Interviewer: The target is ComGD, a competence type IV pilus minor pilin from Enterococcus.

Target sequence: VLAFSAWKNELAVYQFFSQFEKRIYSTQKIAIVNQIQTGFYWNSEENQIIFHVPNPDKINWEVLDIPDEFTLKRHASITFAAGTGNESSLKAYQFYWEEKGQTITYQFQMGSGRYTKRIE

Starting antibody Fv, each chain numbered sequentially: VH: QVHLVQSGSELKKPGASVKVSCKASGYTFTRKLFKWVRQAPGQGLEWMGWIRKDGRQTAYAQGFTGRFVFSLDTSVDTAFLEISSLKTEDTGIYYCATIFKVPKDGRGETGQLQEVWGRGTLVTVSS VL: QSVLTQPPSASGTPGQSVNISCSGSSSSGWIVNVYWYQQLPGTAPKLLIYRNDVRESGVPDRFSGSKSDTSASLAISGLRSEDEADYYCATEDVRLDVSLFGGGTKLTVL

Backbone model:
């Protein structure tokens, strides 16, 4: 029972990070291609990442639930500049996976909007 | 299926303290967020803040960062709101609410939200 | 400071439709994830709509939500006398990691 439950949690975790990374990329590309400011942030009450794209056609895509297995240790409002897609601040998202004792960090680099991912 | 049972009405004098309880039943308590909302007599709703994850994460709205303390006791599935140095303007109904999600159809990307409210606890502060 | 603005009152007759608006001045001027609550007299609030347009379980489909970048609307069709209540919109203030409520709209069914 516990092993089976842990396996289901691992699959949900991999799916979450896959979607998180895909949506970060898409949100940044929209800022470049459509010449509009975009971004994302943490909605603490629903424990979800909100990807803000000021285009009504994208409304239902904007929400990504964070699995209950995680504690969000670091968060920030990430903004991708219109046209360049650059983020001017050094910010991070850090997820703590309590059952595994692992920390997953997305470190955004100053001036690019790119990030590095570390799992510790 | 999930119920929140709040403690009964309180009548207090200015300067006293009060501790409101909010007991959850019908589900596993861990990993849940509890929210607190105040409604002064004849006024609208006012978010006070929230607590989750065995009390390790909290946030307090502006105006609630001093005398108001949220806590959790997961051993009895109960959230608490403690108000110290009570003032007459603290008079009102204090609601607790909890939010949790389940996968809607097993896909895992977006959960079906459930939000359950307690019936409220009237706290009256008068001299 | 973030503010959600609602009309203080609204009214309609049984069978009609009514819209209740909610507009925001969040730190970015965007409203992204809007909730709607109903509070019947003497009772706790009840969640009607979350994620802008998703009804919570058991909410009749005559309640619907919609959103633009800076505003949201709750539509109630086929008004019934039991719809007479206070209605609140809410959204998260991302700077504070908490929600804020609009001032509320008192709906009267004549």
């Amino acid at each position: 029972v516990l092993a089976f439950s842990a396996w289901k949690n691992e699959l949900a975790v991999y799916q979450f990070f896959s979607q998180f990374e895909k949506r970060i990329y898409s949100t940044q590309k929209i800022a470049i291609v459509n010449q509009i400011q975009t971004g994302f942030y943490w909605n603490s009450e629903e424990n979800q990442i909100i990807f803000h794209v000021p285009n009504p056609d994208k409304i239902n895509w904007e929400v990504l639930d964070i699995p209950d297995e995680f504690t969000l240790k670091r968060h920030a409002s990430i903004t991708f500049a219109a046209g360049t897609g650059n983020e001017s601040s050094l910010k991070a998202y850090q997820f703590y996976w309590e059952e595994k004792g692992q920390t997953i960090t997305y470190q955004f680099q100053m001036g690019s909007g790119r990030y590095t991912k570390r799992i510790e | 299926q999930v119920h929140l049972v709040q403690s009964g009405s309180e009548l207090k004098k200015p300067g006293a303290s009060v501790k409101v309880s909010c007991k959850a039943s019908g589900y596993t308590f861990t990993r849940k967020l509890f929210k607190w909302v105040r409604q002064a007599p004849g006024q609208g709703l006012e978010w006070m803040g929230w607590i989750r994850k065995d009390g390790r994460q909290t946030a307090y709205a502006q105006g609630f960062t001093g005398r108001f303390v949220f806590s959790l006791d997961t051993s009895v599935d109960t959230a608490f709101l403690e108000i110290s140095s009570l003032k007459t303007e603290d008079t009102g109904i204090y609601y607790c609410a909890t939010i949790f999600k389940v996968p809607k159809d097993g896909r895992g990307e977006t959960g079906q939200l459930q939000e359950v409210w307690g019936r409220g606890t009237l706290v009256t502060v008068s001299s | 400071q973030s503010v959600l603005t609602q009309p203080p009152s609204a009214s309609g007759t049984p069978g009609q439709s009514v819209n209740i608006s909610c507009s925001g001045s969040s730190s970015s001027g965007w409203i992204v994830n809007v909730y709607w609550y109903q509070q019947l007299p003497g009772t706790a609030p009840k969640l009607l709509i979350y994620r802008n347009d998703v009804r919570e379980s058991g909410v009749p489909d005559r309640f619907s939500g919609s959103k633009s970048d800076t505003s949201a609307s709750l539509a109630i069709s086929g008004l019934r006398s039991e719809d007479e209540a206070d209605y609140y919109c809410a959204t998260e203030d991302v700077r504070l990691d908490v929600s804020l409520f609009g001032g509320g709209t008192k709906l009267t069914v004549l």

Designer: All structures and binding changes here are computed predictions, not laboratory measurements.

Interviewer: Light D97 rests against target W42 and hydrogen-bonds to S44 and H75. How does light D97S look for binding?

Designer: Unremarkable, with predicted binding about unchanged, so the parent stays. Serine keeps those contacts, suggesting the charge is dispensable.

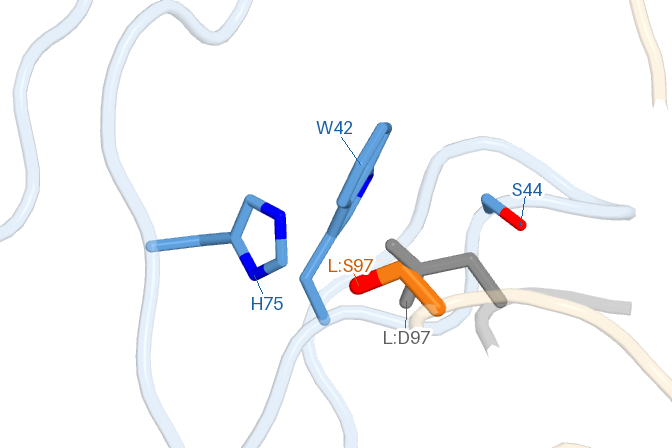
Light D97S beside target W42, S44 and H75, with the old side chain gray, the new one orange and target residues blue. Throughout, dashed lines are the polar contacts of just the one model drawn; the discussion ignores those that don't recur across predictions.

Interviewer: Heavy R31 contacts target D68 and E99, light R51 contacts target E46, V63 and D65, and light S99 hydrogen-bonds to target E45. Would heavy R31H with light R51K and S99E bind better or worse?

Designer: Far worse in the prediction, with no reliable placement on the target. Glutamate may repel target E45, but any of these mutations could contribute.

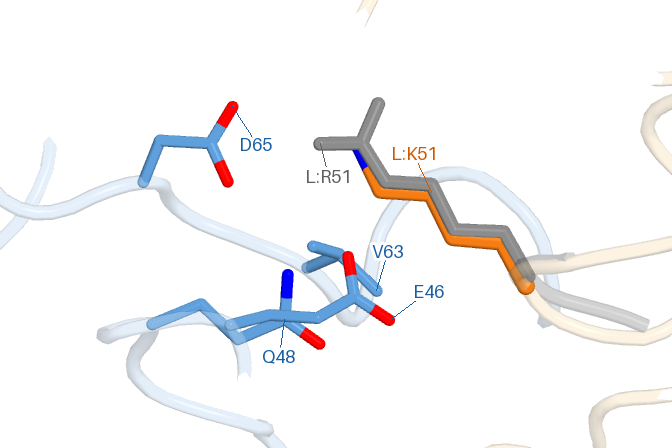
Light R51K with target E46, V63 and D65.

Interviewer: Heavy D54 has no stable target contact. Is heavy D54K worth it?

Designer: Probably, yes. A gain is predicted, and this becomes the parent. Lysine lies against target E69 and forms salt bridges with E98 and E99, while heavy R56 loses its bridge to target E98. A positive charge likely suits this acidic patch.

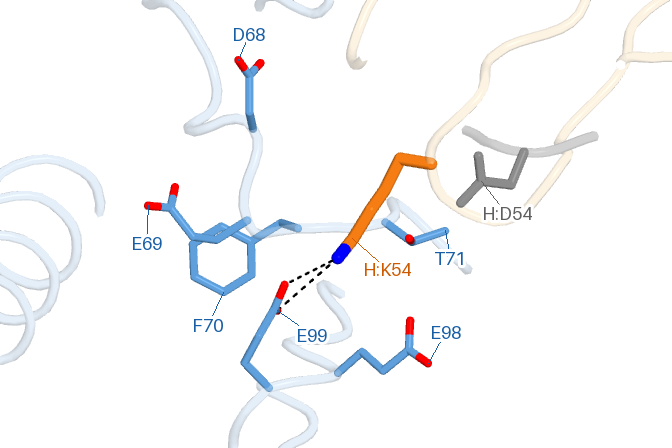
Heavy D54K with target E69, E98 and E99.

Interviewer: Heavy K35 and I99 contact target E45, while heavy R52 bonds to the target's S44 backbone and touches N47. Tag heavy K35G, R52Y and I99V together: better, worse or tie?

Designer: Worse, by a large predicted margin, and no convincing complex forms. Losing the lysine's salt bridge is one plausible cause.

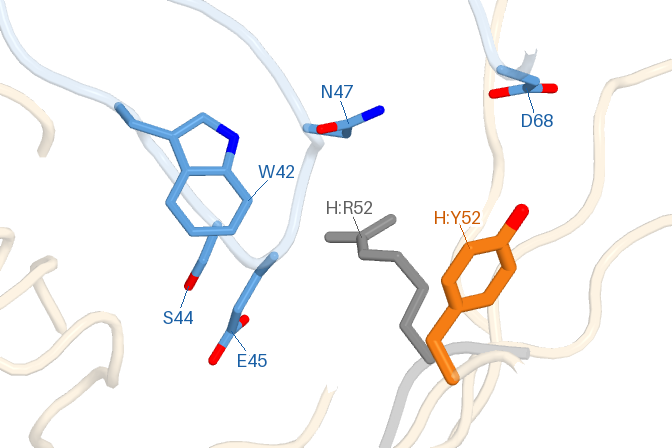
Heavy R52Y with target S44, E45 and N47.

Interviewer: Light D53 only grazes target I59. How does light D53N look?

Designer: Neutral: expected binding is about the same, and the parent stays. Asparagine finds no lasting partner, so this position seems peripheral.

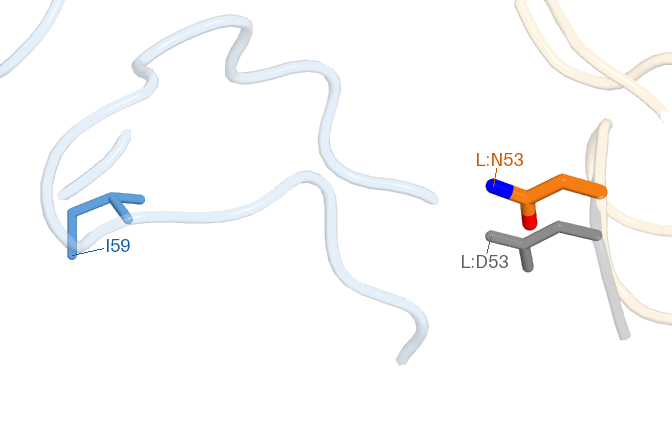
Light D53N with target I59.

Interviewer: Heavy R52 contacts target S44 and N47, heavy G55 brushes target T71, and light V94 sits against target Y41. Should I order heavy R52F and G55A with light V94P?

Designer: No, predicted binding drops sharply, with no dependable binding mode. Phenylalanine cannot supply arginine's hydrogen bond, and the other mutations may distort their loops.

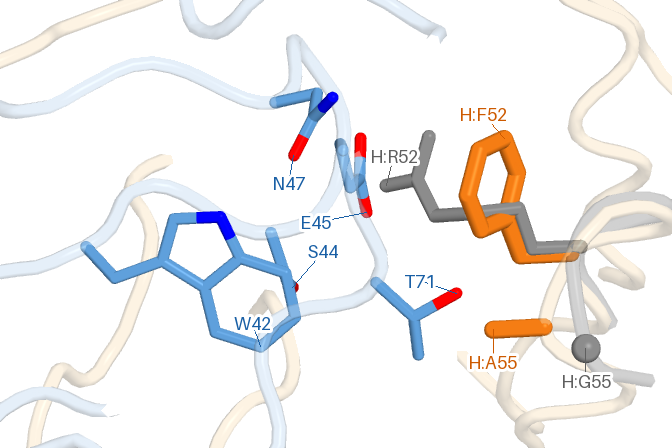
Heavy R52F and G55A with target S44, N47 and T71.

Interviewer: I'm thinking about heavy K35E and E109L with light S99K. Heavy K35 and light S99 both engage target E45, while heavy E109 currently has no steady partner. Worth it?

Designer: Probably not; binding is predicted to fall steeply, and the complex is uncertain. I suspect that reversing heavy K35's charge turns a salt bridge into repulsion, though it isn't changed alone.

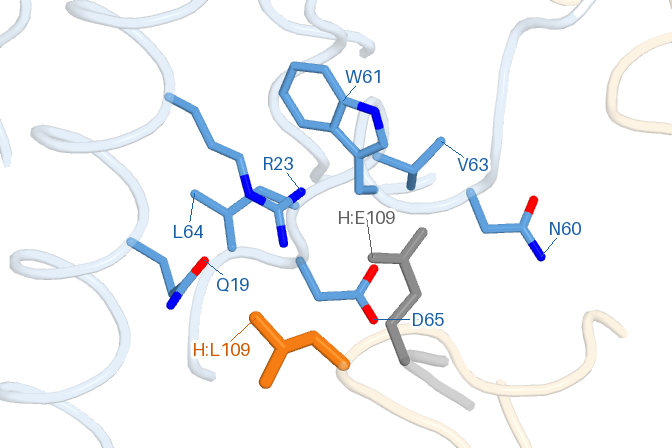
Heavy E109L with target R23, V63 and D65.

Interviewer: Light R51 forms a salt bridge with target E46 and leans on V63. Is light R51L better, worse or a tie?

Designer: Much worse, as modelled, without a credible docking arrangement. This single mutation implicates the arginine directly, probably because leucine cannot balance the glutamate's charge.

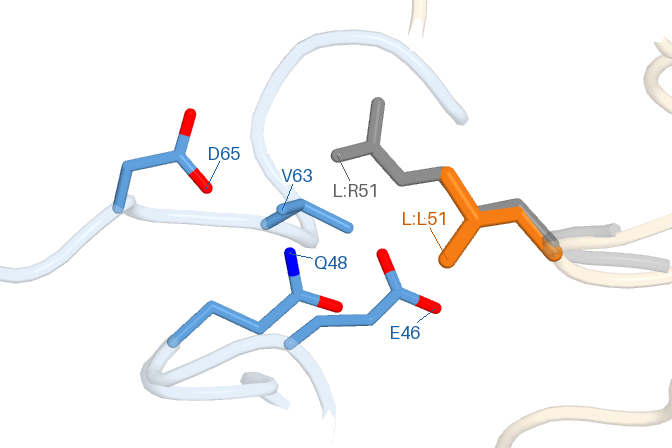
Light R51L with target E46, V63 and D65.

Interviewer: Heavy R52 meets target S44 and N47, heavy I99 touches target E45, and light N33 skims target Y41, N43, E46, Q48 and I50. How do heavy R52T and I99P look with light N33K?

Designer: Very poor; computed binding deteriorates greatly, and new contacts cannot be trusted. Threonine may be too short to replace arginine, and proline may reshape CDR-H3.

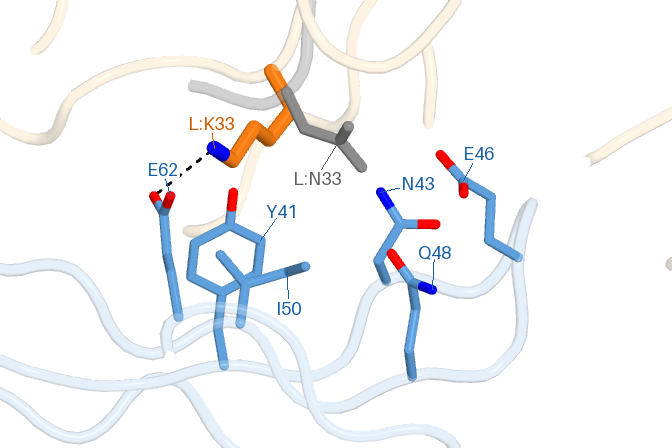
Light N33K with target Y41, N43 and Q48.

Interviewer: Heavy E109 lacks a steady partner, while light Y35 hydrogen-bonds to target N43 and E46. Would heavy E109M with light Y35H bind better or worse than the parent?

Designer: Worse; predicted binding drops. Neither new residue holds a contact, and the antibody shifts on the target. Losing the tyrosine's bonds seems the likelier cause.

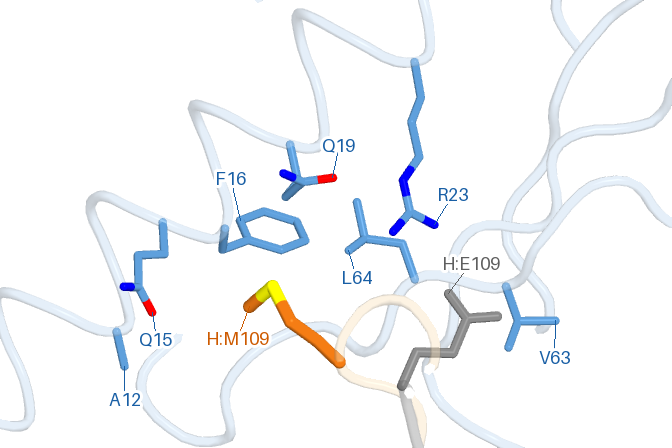
Heavy E109M with target Q19, R23 and V63.

Interviewer: Heavy K54 contacts target E69, E98 and E99, heavy E109 remains unpaired, and light E92 touches target N43 and hydrogen-bonds to S44. Are heavy K54L and E109S with light E92K worthwhile?

Designer: Probably not; a loss is expected. Serine gains a hydrogen bond to target R23, but leucine gives up the salt bridges, and light K92 keeps only target N43. Those losses apparently outweigh the new bond.

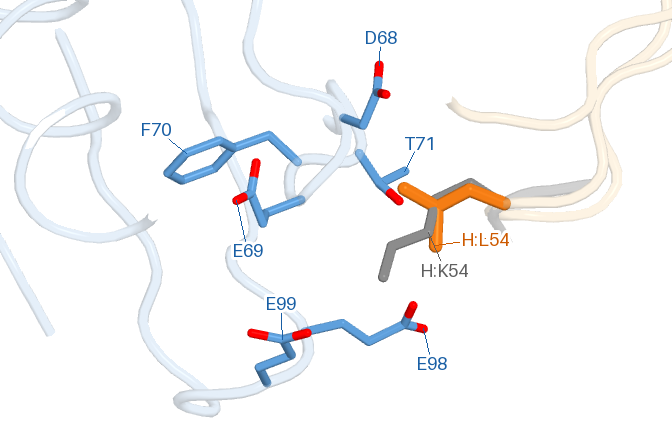
Heavy K54L with target E69, E98 and E99.

Interviewer: Light I31 has no stable contact, and light E92 still meets target N43 and S44. How would you tag light I31L with E92L?

Designer: Better by prediction, and both carry forward. Light L31 stays unengaged, while light L92 trades the bonds to target S44 for packing against Y41. A nonpolar side chain plausibly suits that aromatic ring, though the pair's effects aren't separated.

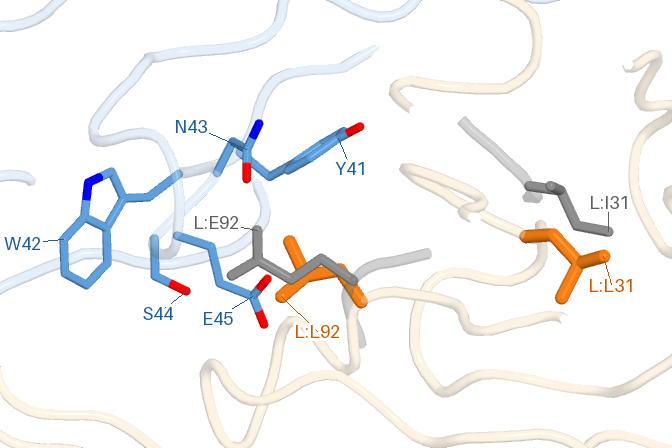
Light E92L and I31L with target Y41, N43 and S44.

Interviewer: In this parent, heavy R31 and T110 have no steady contacts, and light V32 touches target Y41. How do heavy R31N and T110A look with light V32G?

Designer: Promising: modelled binding improves, making this the parent. Heavy N31 rests on target D68, heavy A110 meets target V63, and light G32 hardly reaches target Y41. Heavy K101 and G111 also gain contacts with target D65. Smaller side chains may let the loops settle closer, but no single mutation can take the credit.

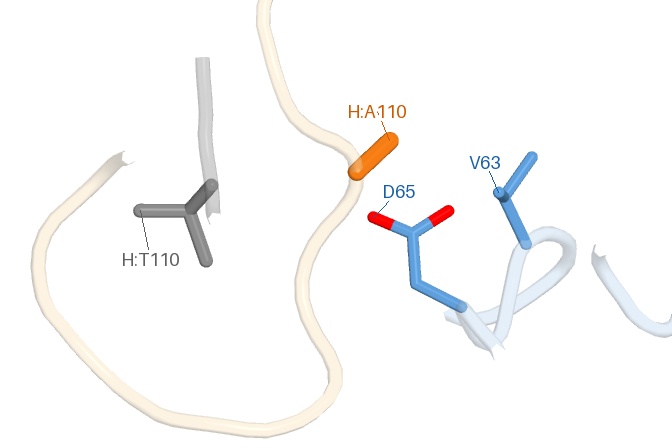
Heavy T110A with target V63 and D65.

Interviewer: Heavy G111's backbone bonds to target D65, and light W30 lies against target H52. If I order heavy G111S with light W30G, should I expect better or worse binding?

Designer: Neither; the prediction is about level, so the parent stays. Serine adds a side-chain bond to target D65, while glycine loses target H52. The effects may cancel, or both may be small.

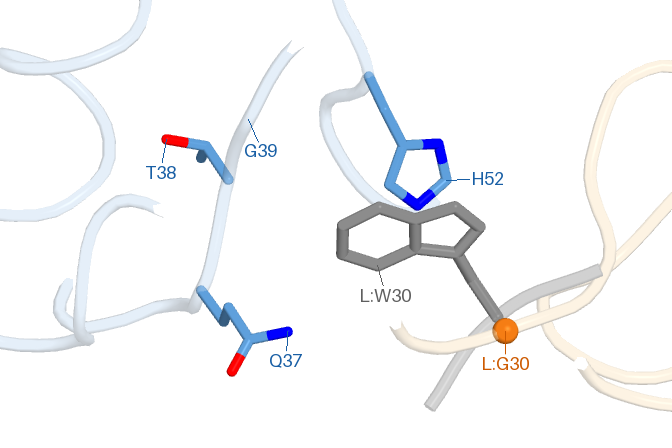
Light W30G with target Q37 and H52.

Interviewer: Heavy A110 touches target V63, heavy G111 bonds to target D65, and light S99 bonds to target E45. Is it worth trying heavy A110P and G111S with light S99R?

Designer: Not for binding; no real change is expected, and none is kept. Proline retains target V63, serine adds its bond to target D65, and arginine forms a salt bridge with target E45. That bridge may merely replace the hydrogen bonds lost there.

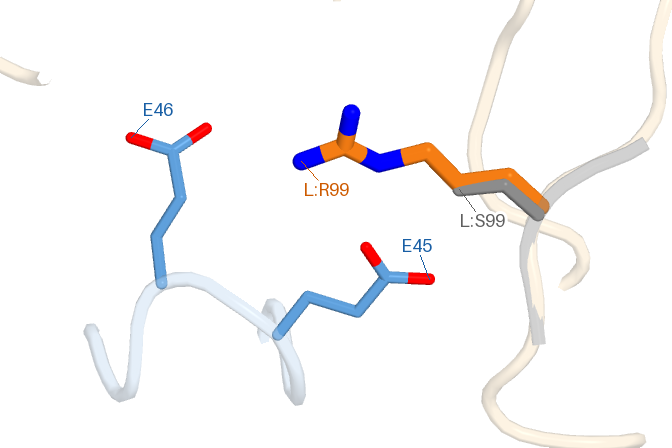
Light S99R with target E45 and E46.

Interviewer: Heavy R52 hydrogen-bonds to the target's S44 backbone, and light S99 to target E45. Better, worse or tie for heavy R52G with light S99L?

Designer: Worse, the prediction says. Glycine loses contact, and leucine touches target E45 without bonding. Removing hydrogen-bond donors from this polar target loop probably hurts, though either mutation could dominate.

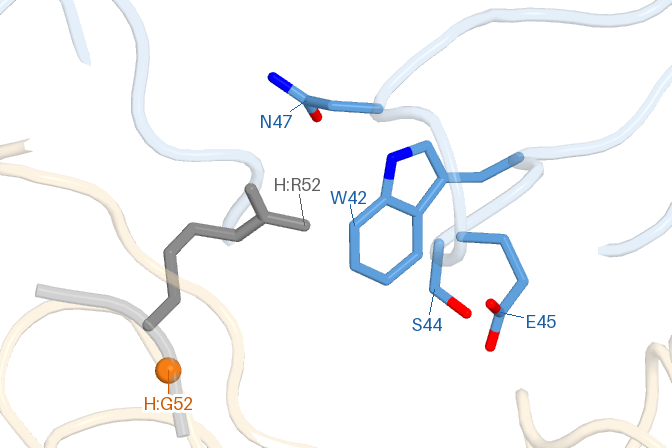
Heavy R52G with target S44, E45 and N47.

Interviewer: Light Y35 hydrogen-bonds to target N43 and E46, also packing against the latter. How does light Y35F look?

Designer: Poor; predicted binding weakens. Phenylalanine only brushes target E46. Since just the hydroxyl is removed, its hydrogen bonds very likely matter, which also fits histidine's failure to keep them.

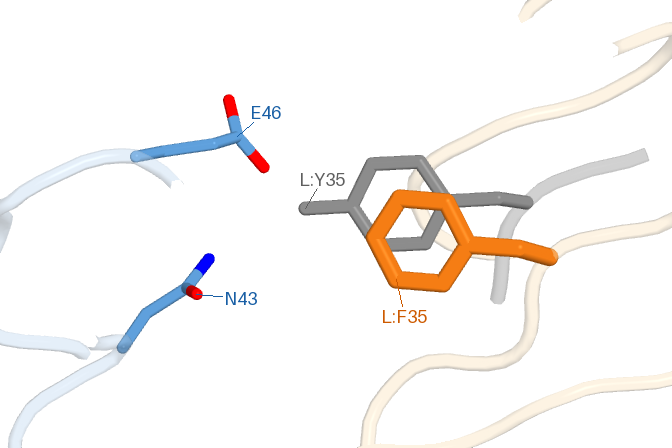
Light Y35F with target N43 and E46.

Interviewer: Which design comes out best overall?

Designer: The one carrying heavy R31N, D54K and T110A with light I31L, V32G and E92L. It is predicted to bind far better than the start, with a confidently modelled interface.

Final sequence: VH: QVHLVQSGSELKKPGASVKVSCKASGYTFTNKLFKWVRQAPGQGLEWMGWIRKKGRQTAYAQGFTGRFVFSLDTSVDTAFLEISSLKTEDTGIYYCATIFKVPKDGRGEAGQLQEVWGRGTLVTVSS VL: QSVLTQPPSASGTPGQSVNISCSGSSSSGWLGNVYWYQQLPGTAPKLLIYRNDVRESGVPDRFSGSKSDTSASLAISGLRSEDEADYYCATLDVRLDVSLFGGGTKLTVL

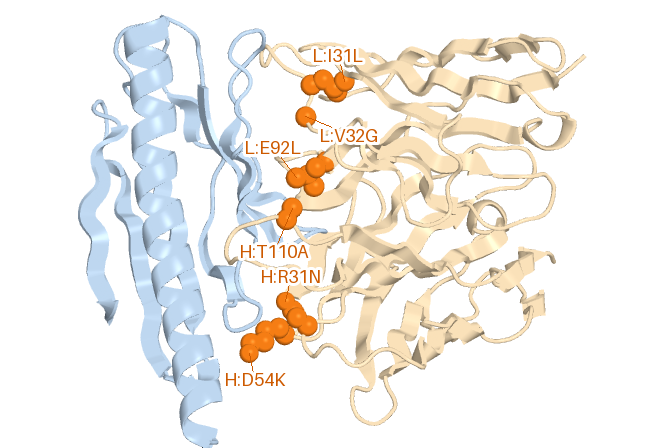
The whole final complex, with the target pale blue, the binder pale orange and side chains that differ from the start as orange spheres.

Interviewer: What does this target want from a binder?

Designer: The predictions favor positive charges and hydrogen-bond donors facing its acidic surface. Single mutations give the clearest support: lysine at heavy 54 near target E98, arginine at light 51 for target E46, and tyrosine at light 35 for target N43 and E46.

Combined mutations suggest keeping heavy K35 against target E45 and heavy R52 at the target's S44 backbone, with serine or arginine at light 99. They also favor leucine at light 92 beside target Y41, and compact residues at heavy 31, heavy 110 and light 32.

Avoid acidic side chains facing target E45, and avoid stripping the polar partners from target S44 through E46. Extra hydrogen bonds or salt bridges do not always improve predicted binding, so weigh each against the contacts it replaces.